The target is a cold shock domain-containing protein from Gammaproteobacteria. Domains of this family are small β-barrels that typically bind single-stranded nucleic acids.

Target sequence: MSERHLGTVKWFNERKGYGFIAQENGDDVFVHYREIRGEGFKTLTEGQRVEFSLTTRDKGPAAEDVAPAD

The binder is a nanobody, a single antibody domain that reaches its target mainly through three loops, CDR1 to CDR3. Its residues are numbered sequentially along the chain shown, as are the target's.

Starting design: QVQLQESGGGLVQAGGSLRLSCTVSGRTYDYGIRGWFRQAAGKGREFVAAMDVPDGEKYHTDSVKGRFTISKDSAKNTMYLQMNSLKPEDTAVYYCAHIGFSPDEDDVSIYINWGQGTQVTVSS

Structure prediction before any mutation:
Amino acid sequence: MSERHLGTVKWFNERKGYGFIAQENGDDVFVHYREIRGEGFKTLTEGQRVEFSLTTRDKGPAAEDVAPAD
Amino acid sequence: QVQLQESGGGLVQAGGSLRLSCTVSGRTYDYGIRGWFRQAAGKGREFVAAMDVPDGEKYHTDSVKGRFTISKDSAKNTMYLQMNSLKPEDTAVYYCAHIGFSPDEDDVSIYINWGQGTQVTVSS
Repeated sequence: MSERHLGTVKWFNERKGYGFIAQENGDDVFVHYREIRGEGFKTLTEGQRVEFSLTTRDKGPAAEDVAPAD
Repeated sequence: QVQLQESGGGLVQAGGSLRLSCTVSGRTYDYGIRGWFRQAAGKGREFVAAMDVPDGEKYHTDSVKGRFTISKDSAKNTMYLQMNSLKPEDTAVYYCAHIGFSPDEDDVSIYINWGQGTQVTVSS
């Protein structure tokens, strides 16, 4: 089971389908809309609280399986 | 495959200006984001500013809006961060980064490449 991290959406461009999440502790991380959990139109809103897993495959982290943290 | 080299860092007094440069070489994707991150001592790397490829839409984090401007010179394959009205809290190692990804909605691959960083120190 992957460790879950908490963060706040810093910005997300709905037309292009990507953005960045600020973690409470750690690097700001990239998010692609394909990683947003759910069906239909996948988007995030600036200031939204989220939980997610981090990829470790490349030299920098990106968010995976991004879901609301309410 | 992508190589990134930063330059332009240094020591500057508060209120001053610096321009950082990032020269990009090697094979790049047709789609992605090129930008600047910074890491202050004891903190994680913070997103500062970026441009997307190919259309060049710009993004700046709130704390630098109005003070920092990202730009590019496509002929030199160089990206710039103009930093004005510098404050001591801007002190950090600044990294150039390239985030490439495939446009295929069924098979998204994400590639992140970092430069080695350039120190910016703002004294009061």

The structures and binding effects described here are all computed estimates, and only experiments could confirm them.

In the starting model, the nanobody lies across a face of the target that is both aromatic and charged. In the middle, binder residues I33, I99, F101 and I110 rest on target residues Y18, F20, F30 and H32. To one side, the CDR2 acids D52, D55 and E57 pair with target K16, and E57 also pairs with target R15. The framework contributes too: binder E46 forms a salt bridge with target K10, and binder F47 lies against target W11 and F20. At the far end of CDR3, V108 meets target H32 and R34, while I112 touches target G60. Each variant below changes one or two binder residues in the best sequence so far, called the parent sequence.

The first substitution is I to V at position 99, in CDR3. In the parent sequence, I99 nestles against target F20 and F30. The result is a large predicted loss, so the parent sequence stays as it is. The model no longer settles on a trustworthy placement for the binder. Valine is as greasy as isoleucine but smaller, so it probably fills the space beside the two aromatic rings less well.

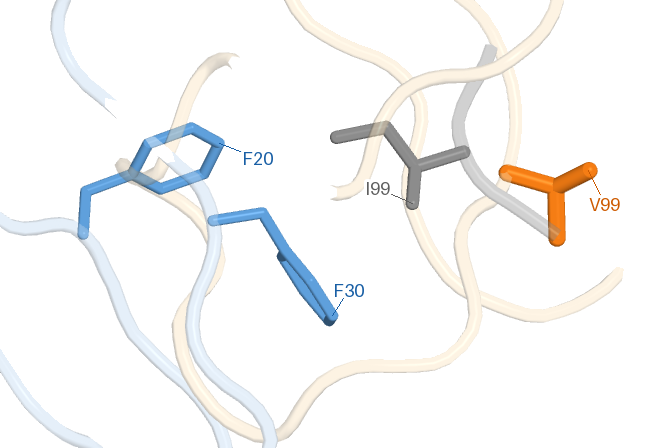
I99V, with the old side chain in gray, the new one in orange and target residues F20 and F30 in blue. Only one of the repeated predictions is pictured each time, with dashes for its possible hydrogen bonds; the text goes by what most predictions agree on, which may be fewer bonds.

Next comes I to R at position 110, also in CDR3, where the isoleucine sits against target F30. This variant also shows a large predicted loss, and the parent sequence is kept. Again the binder has no dependable predicted position. Arginine is long and positively charged, and it is likely a poor replacement for a compact greasy side chain beside an aromatic ring.

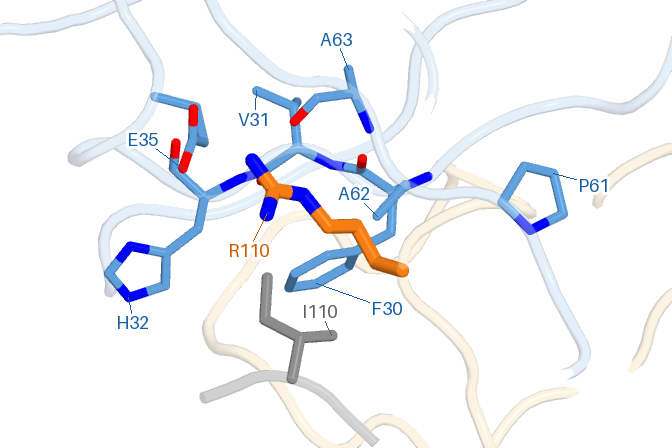
I110R, shown near target residues F30, H32, P61 and A62.

Back at position 99, the substitution is now I to L, which keeps the size and greasiness but changes the shape. The isoleucine touches both F20 and F30 of the target. The outcome is a predicted loss, and the parent sequence carries on. L99 keeps its contact with target F30 but gives up the one with F20, which suggests that the shape of the side chain matters here as well as its greasiness.

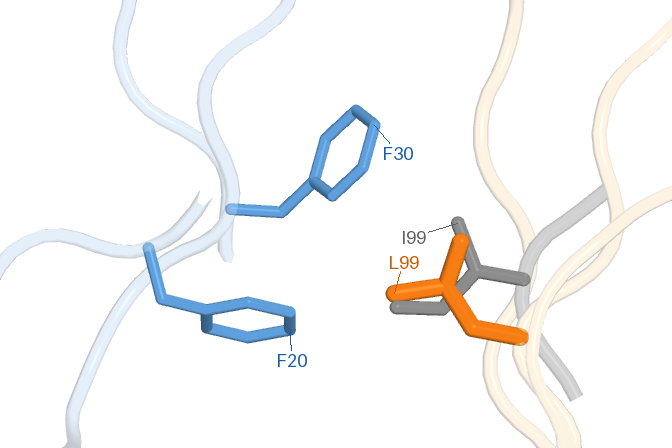
I99L in the starting background, with target residues F20 and F30.

The fourth variant moves to CDR2, with D to F at position 55. D55 lies close to target K16 and forms a salt bridge with it. The prediction is a loss, so the substitution is not adopted. F55 makes only slight contact with K16, and two contacts vanish elsewhere: the salt bridge from binder E57 to K16 and the touch of binder I112 on target G60. An uncharged ring cannot replace an acid's attraction to lysine, which probably explains much of the loss.

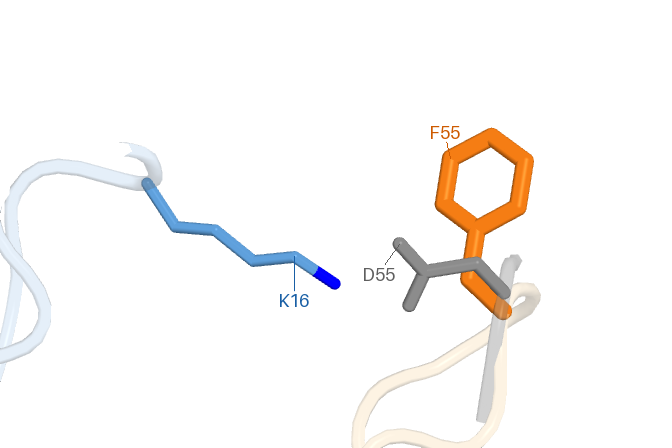
D55F, with target residue K16.

At position 106 in CDR3, D becomes N, a side chain of similar size without the charge. D106 only grazes target R34 in the parent sequence. There is no clear predicted gain or loss, and the parent sequence remains. N106 grazes R34 in the same way, so the aspartate's charge was probably contributing little from there.

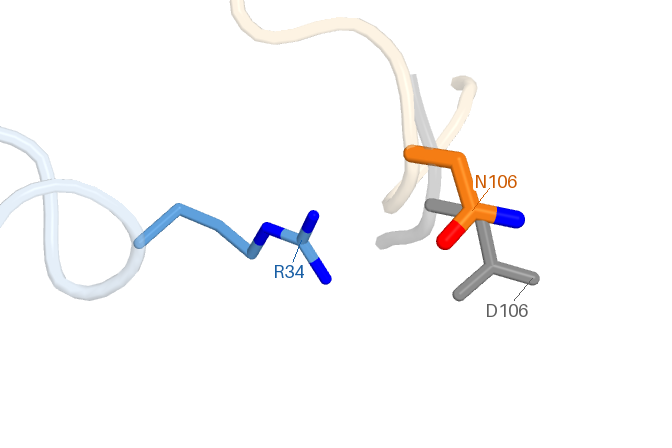
D106N, with target residue R34.

The substitution I to F at position 112 comes near the end of CDR3, where the isoleucine touches only target G60. This variant brings a predicted gain and becomes the new parent sequence. F112 reaches target F30, K59 and G60, and its backbone hydrogen-bonds with the backbone of D58. Binder W114 also gains a side-chain hydrogen bond to the backbone of K59. There are costs elsewhere: the salt bridges from binder R45 to target D27 and from binder E57 to target K16 disappear, as does the contact between binder F101 and target H32. The larger aromatic side chain probably pays for these by covering more of the target.

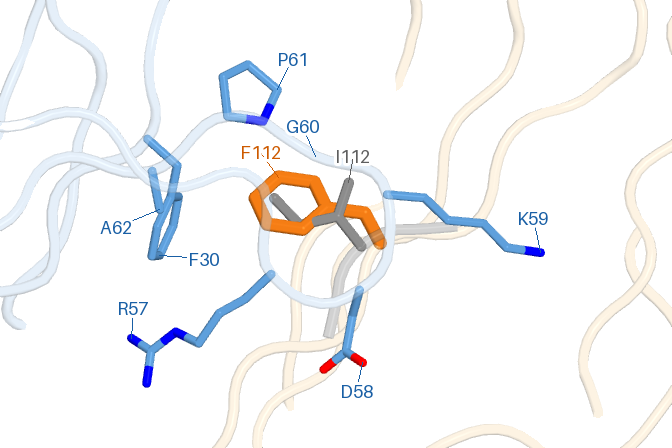
I112F, with target residues F30, D58, K59 and G60.

Position 104 in CDR3 changes from D to G, removing the side chain altogether. D104 has no lasting contact with the target. The prediction shows neither gain nor loss, and the parent sequence is unchanged. G104 makes no contact either, which fits a position that faces away from the interface.

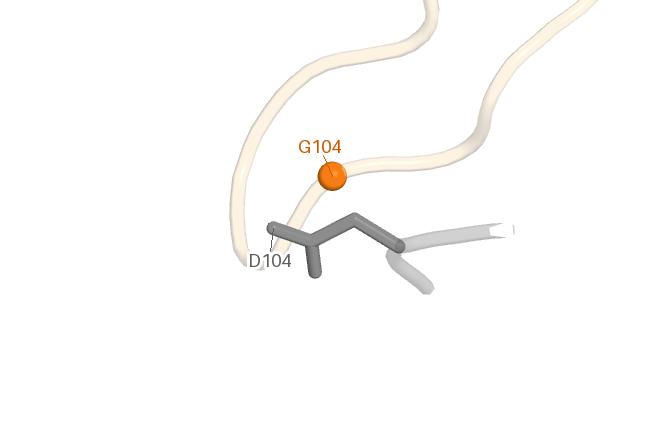
D104G, where no target residue is close enough to be drawn.

Position 55 returns with D to E, which keeps the negative charge on a slightly longer side chain. As before, D55 pairs with target K16. The variant is predicted to bind about as well as its parent sequence, which is retained. E55 keeps both the contact and the salt bridge with K16. Nearby, binder V108 gains a contact with target R34 and binder D52 loses its hydrogen bond to target Y18. Since either acid can pair with lysine, the small difference in length seems to matter little.

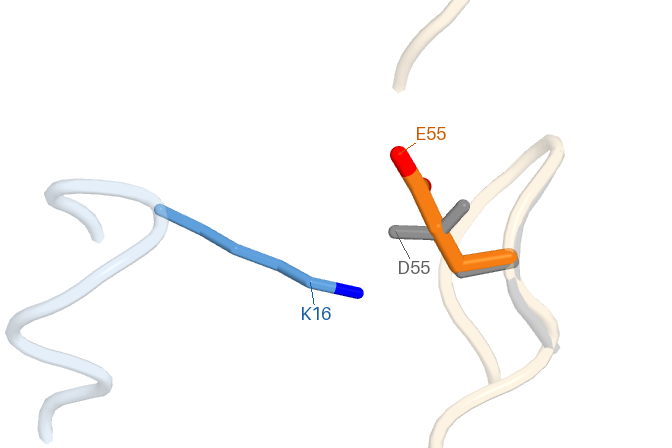
D55E, with target residue K16.

Two substitutions come together in the next variant, I to V at position 33 in CDR1 and F to T at position 112. I33 rests on target Y18, and F112 covers F30, K59 and G60. The pair brings a large predicted loss, and neither is carried forward. The model cannot place this binder with any confidence. Both changes shrink a greasy side chain, and threonine is also more polar, but nothing here separates their effects.

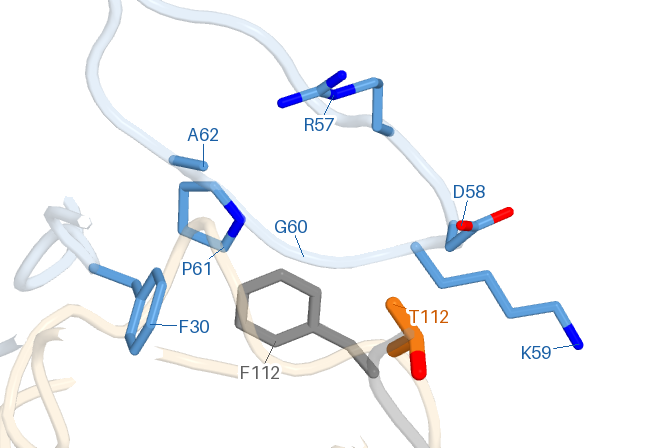
F112T, one of the two substitutions, with target residues F30, K59 and G60.

Position 33 is then tested alone, from I to F. The isoleucine touches target Y18. Here too there is a large predicted loss, and the parent sequence holds. Yet F33 touches more of the target than before, meeting Y18, F20 and F30, and binder D55 gains a salt bridge with target R15. The contacts do not explain this result. The bulkier ring may simply fit poorly, though the model does not show how.

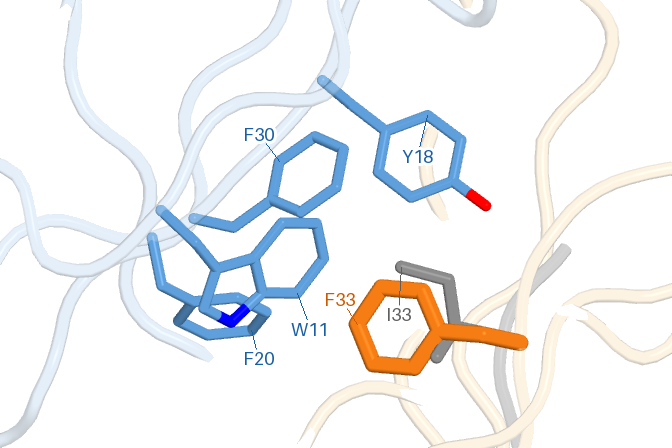
I33F, with target residues Y18, F20 and F30.

Another double variant changes D to Y at position 106 and D to E at position 107. D106 brushes target R34, and D107 has no stable contact. Together they produce no notable predicted gain or loss, so the parent sequence stays. The backbone at Y106 now hydrogen-bonds to R34, and E107 just reaches the same arginine. This edge of CDR3 seems tolerant, perhaps because its contacts are so light.

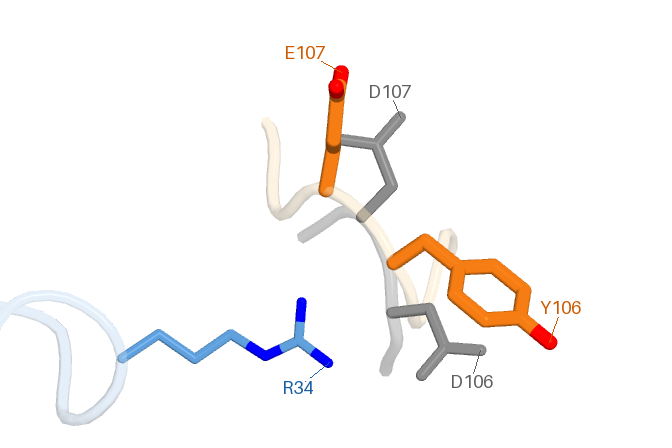
D106Y and D107E, with target residue R34.

At position 101 in CDR3, F becomes W, a larger aromatic side chain. F101 lies against target Y18 and F30. The variant is a predicted loss and is set aside. W101 keeps both contacts and adds H32, while binder Y59 gains a hydrogen bond and a packing contact with Y18, and binder V108 reaches R34. More contacts, then, do not mean a better prediction, and nothing in them accounts for the loss.

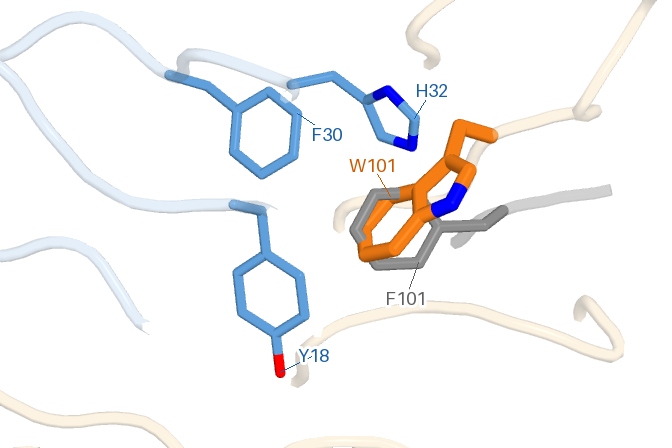
F101W, with target residues Y18, F30 and H32.

The substitution I to L at position 99 is now repeated in the parent sequence that carries F112. I99 still touches target F20 and F30. This time the change is neutral, with no clear predicted gain or loss, and I99 is kept. L99 again loses F20 and keeps F30. Elsewhere, binder R45 regains its salt bridge with D27 and F112 reaches P61, while W114 loses its hydrogen bond to K59. The same swap scores differently in the two backgrounds, possibly because the gains elsewhere offset the lost contact.

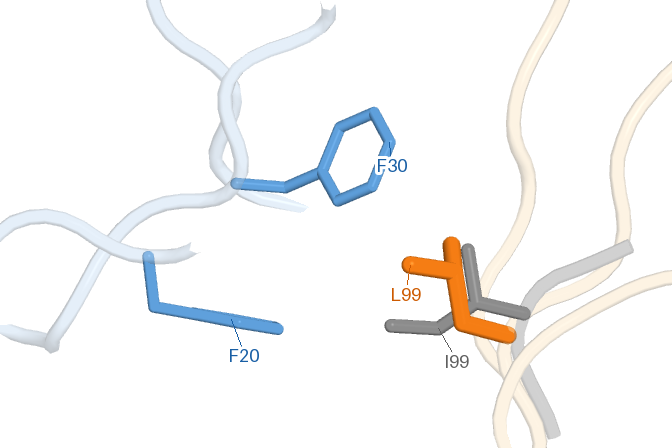
I99L in the background carrying F112, with target residues F20 and F30.

Position 111, beside F112, changes from Y to D. Y111 barely reaches target D58. This variant gives a predicted gain and becomes the parent sequence. D111 lies just within reach of target K59. Binder V108 also gains a contact with R34 and F112 one with P61, although W114 loses its hydrogen bond to K59. A negative charge near a lysine may help, but the contact is too slight to be sure.

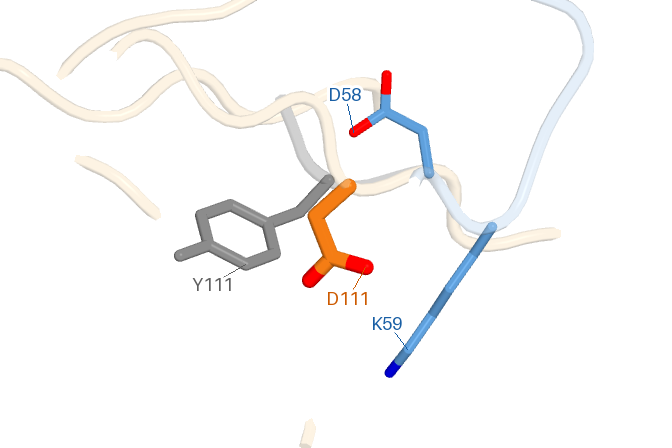
Y111D, with target residues D58 and K59.

A second aspartate is tried nearby, with S to D at position 109. S109 has no steady contact with the target. The prediction stays level, and the parent sequence is unchanged. D109 finds no partner either, so the added charge probably sits too far from the target to matter.

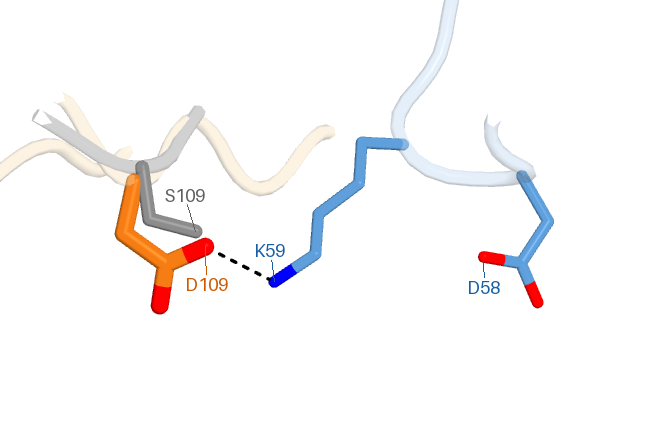
S109D, with target residues D58 and K59.

The next variant pairs I to L at position 33 with P to R at position 54 in CDR2. I33 touches target Y18 and F30, while P54 touches nothing on the target. The pair brings a predicted gain, and both substitutions enter the parent sequence. L33 keeps Y18 but loses F30, R54 still makes no lasting contact, and binder Y59 gains a hydrogen bond to Y18. That bond may contribute, but the two substitutions were never tested apart, so neither can be credited alone.

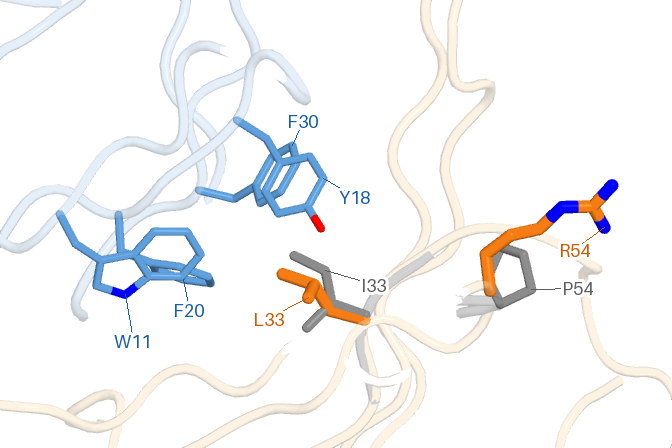
I33L and P54R, with target residues Y18, F20 and F30.

At position 105 in CDR3, E becomes Y. The backbone of E105 hydrogen-bonds to target R34, while its side chain has no recorded role. The variant matches its parent sequence in the prediction, so E105 stays. Y105 has no steady contact with the target. Losing the hydrogen bond therefore appears to cost little.

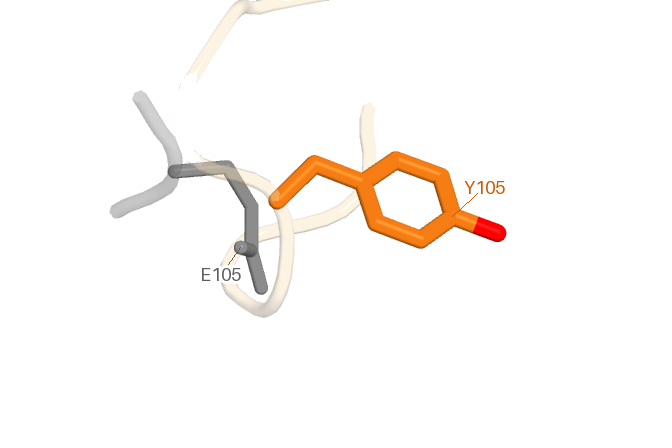
E105Y, where no target residue is close enough to be drawn.

The last variant is P to I at position 103, another CDR3 residue without a steady contact. It shows no real predicted gain or loss, and P103 is retained. I103 does not touch the target either. Around it, binder F112 gains F20, while I99 loses F30 and Y59 loses its hydrogen bond to Y18. These shifts may roughly cancel out.

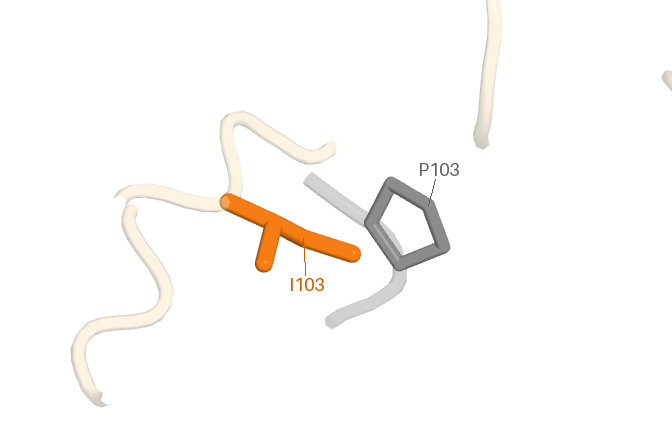
P103I, where no target residue is close enough to be drawn.

The best design is therefore the parent sequence carrying I112F, Y111D, I33L and P54R, with a large predicted gain over the starting design.

Final design: QVQLQESGGGLVQAGGSLRLSCTVSGRTYDYGLRGWFRQAAGKGREFVAAMDVRDGEKYHTDSVKGRFTISKDSAKNTMYLQMNSLKPEDTAVYYCAHIGFSPDEDDVSIDFNWGQGTQVTVSS

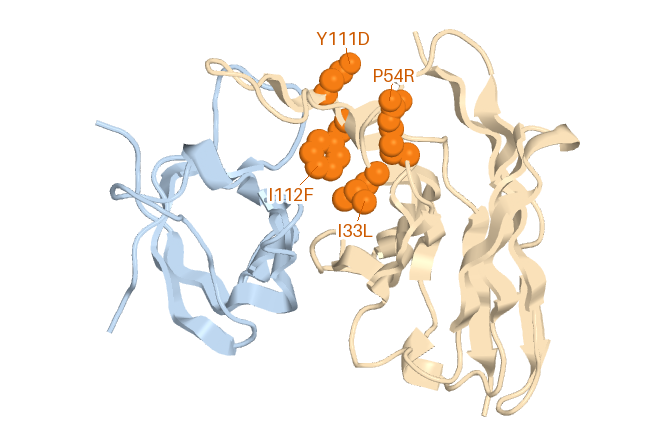
The whole final complex, with the target in pale blue, the binder in pale orange and the changed side chains as orange spheres.

What the predictions favor on this target is a greasy center with acids beside it. Against target Y18, F20 and F30, position 99 favors isoleucine: valine is a large predicted loss, and leucine ranges from a loss to neutral depending on the background. Position 101 favors phenylalanine over the wider tryptophan. Position 110 favors a greasy side chain, and the arginine tried there is a large predicted loss. At position 33, phenylalanine fares badly, while leucine is part of a gain shared with P54R, so its own merit remains open.

At position 112, a large aromatic side chain is favored over isoleucine, since it spreads over target F30, K59 and G60. Threonine there appears only in a failed pair, which makes it a doubtful choice rather than an excluded one. Next to it, aspartate is favored over tyrosine at position 111, perhaps because of K59.

Beside this center, target K16 calls for an acid at position 55, where aspartate and glutamate serve equally well and phenylalanine does not. The final model also shows binder E57 paired with R15 and K16, and binder E46 with K10. Neither was varied, so their importance is inferred from contacts alone. Positions 103, 104, 105, 106 and 109 tolerate the changes tried, as does 107 in its one paired test, so they offer room to adjust other properties.

The things to avoid are a positive charge at position 110, a smaller side chain at 99, the loss of the acid at 55, and bulkier rings at 33 and 101. Those last two also carry a general caution, because both rings gained contacts and still ranked lower: a longer list of contacts is not by itself a sign of a better binder.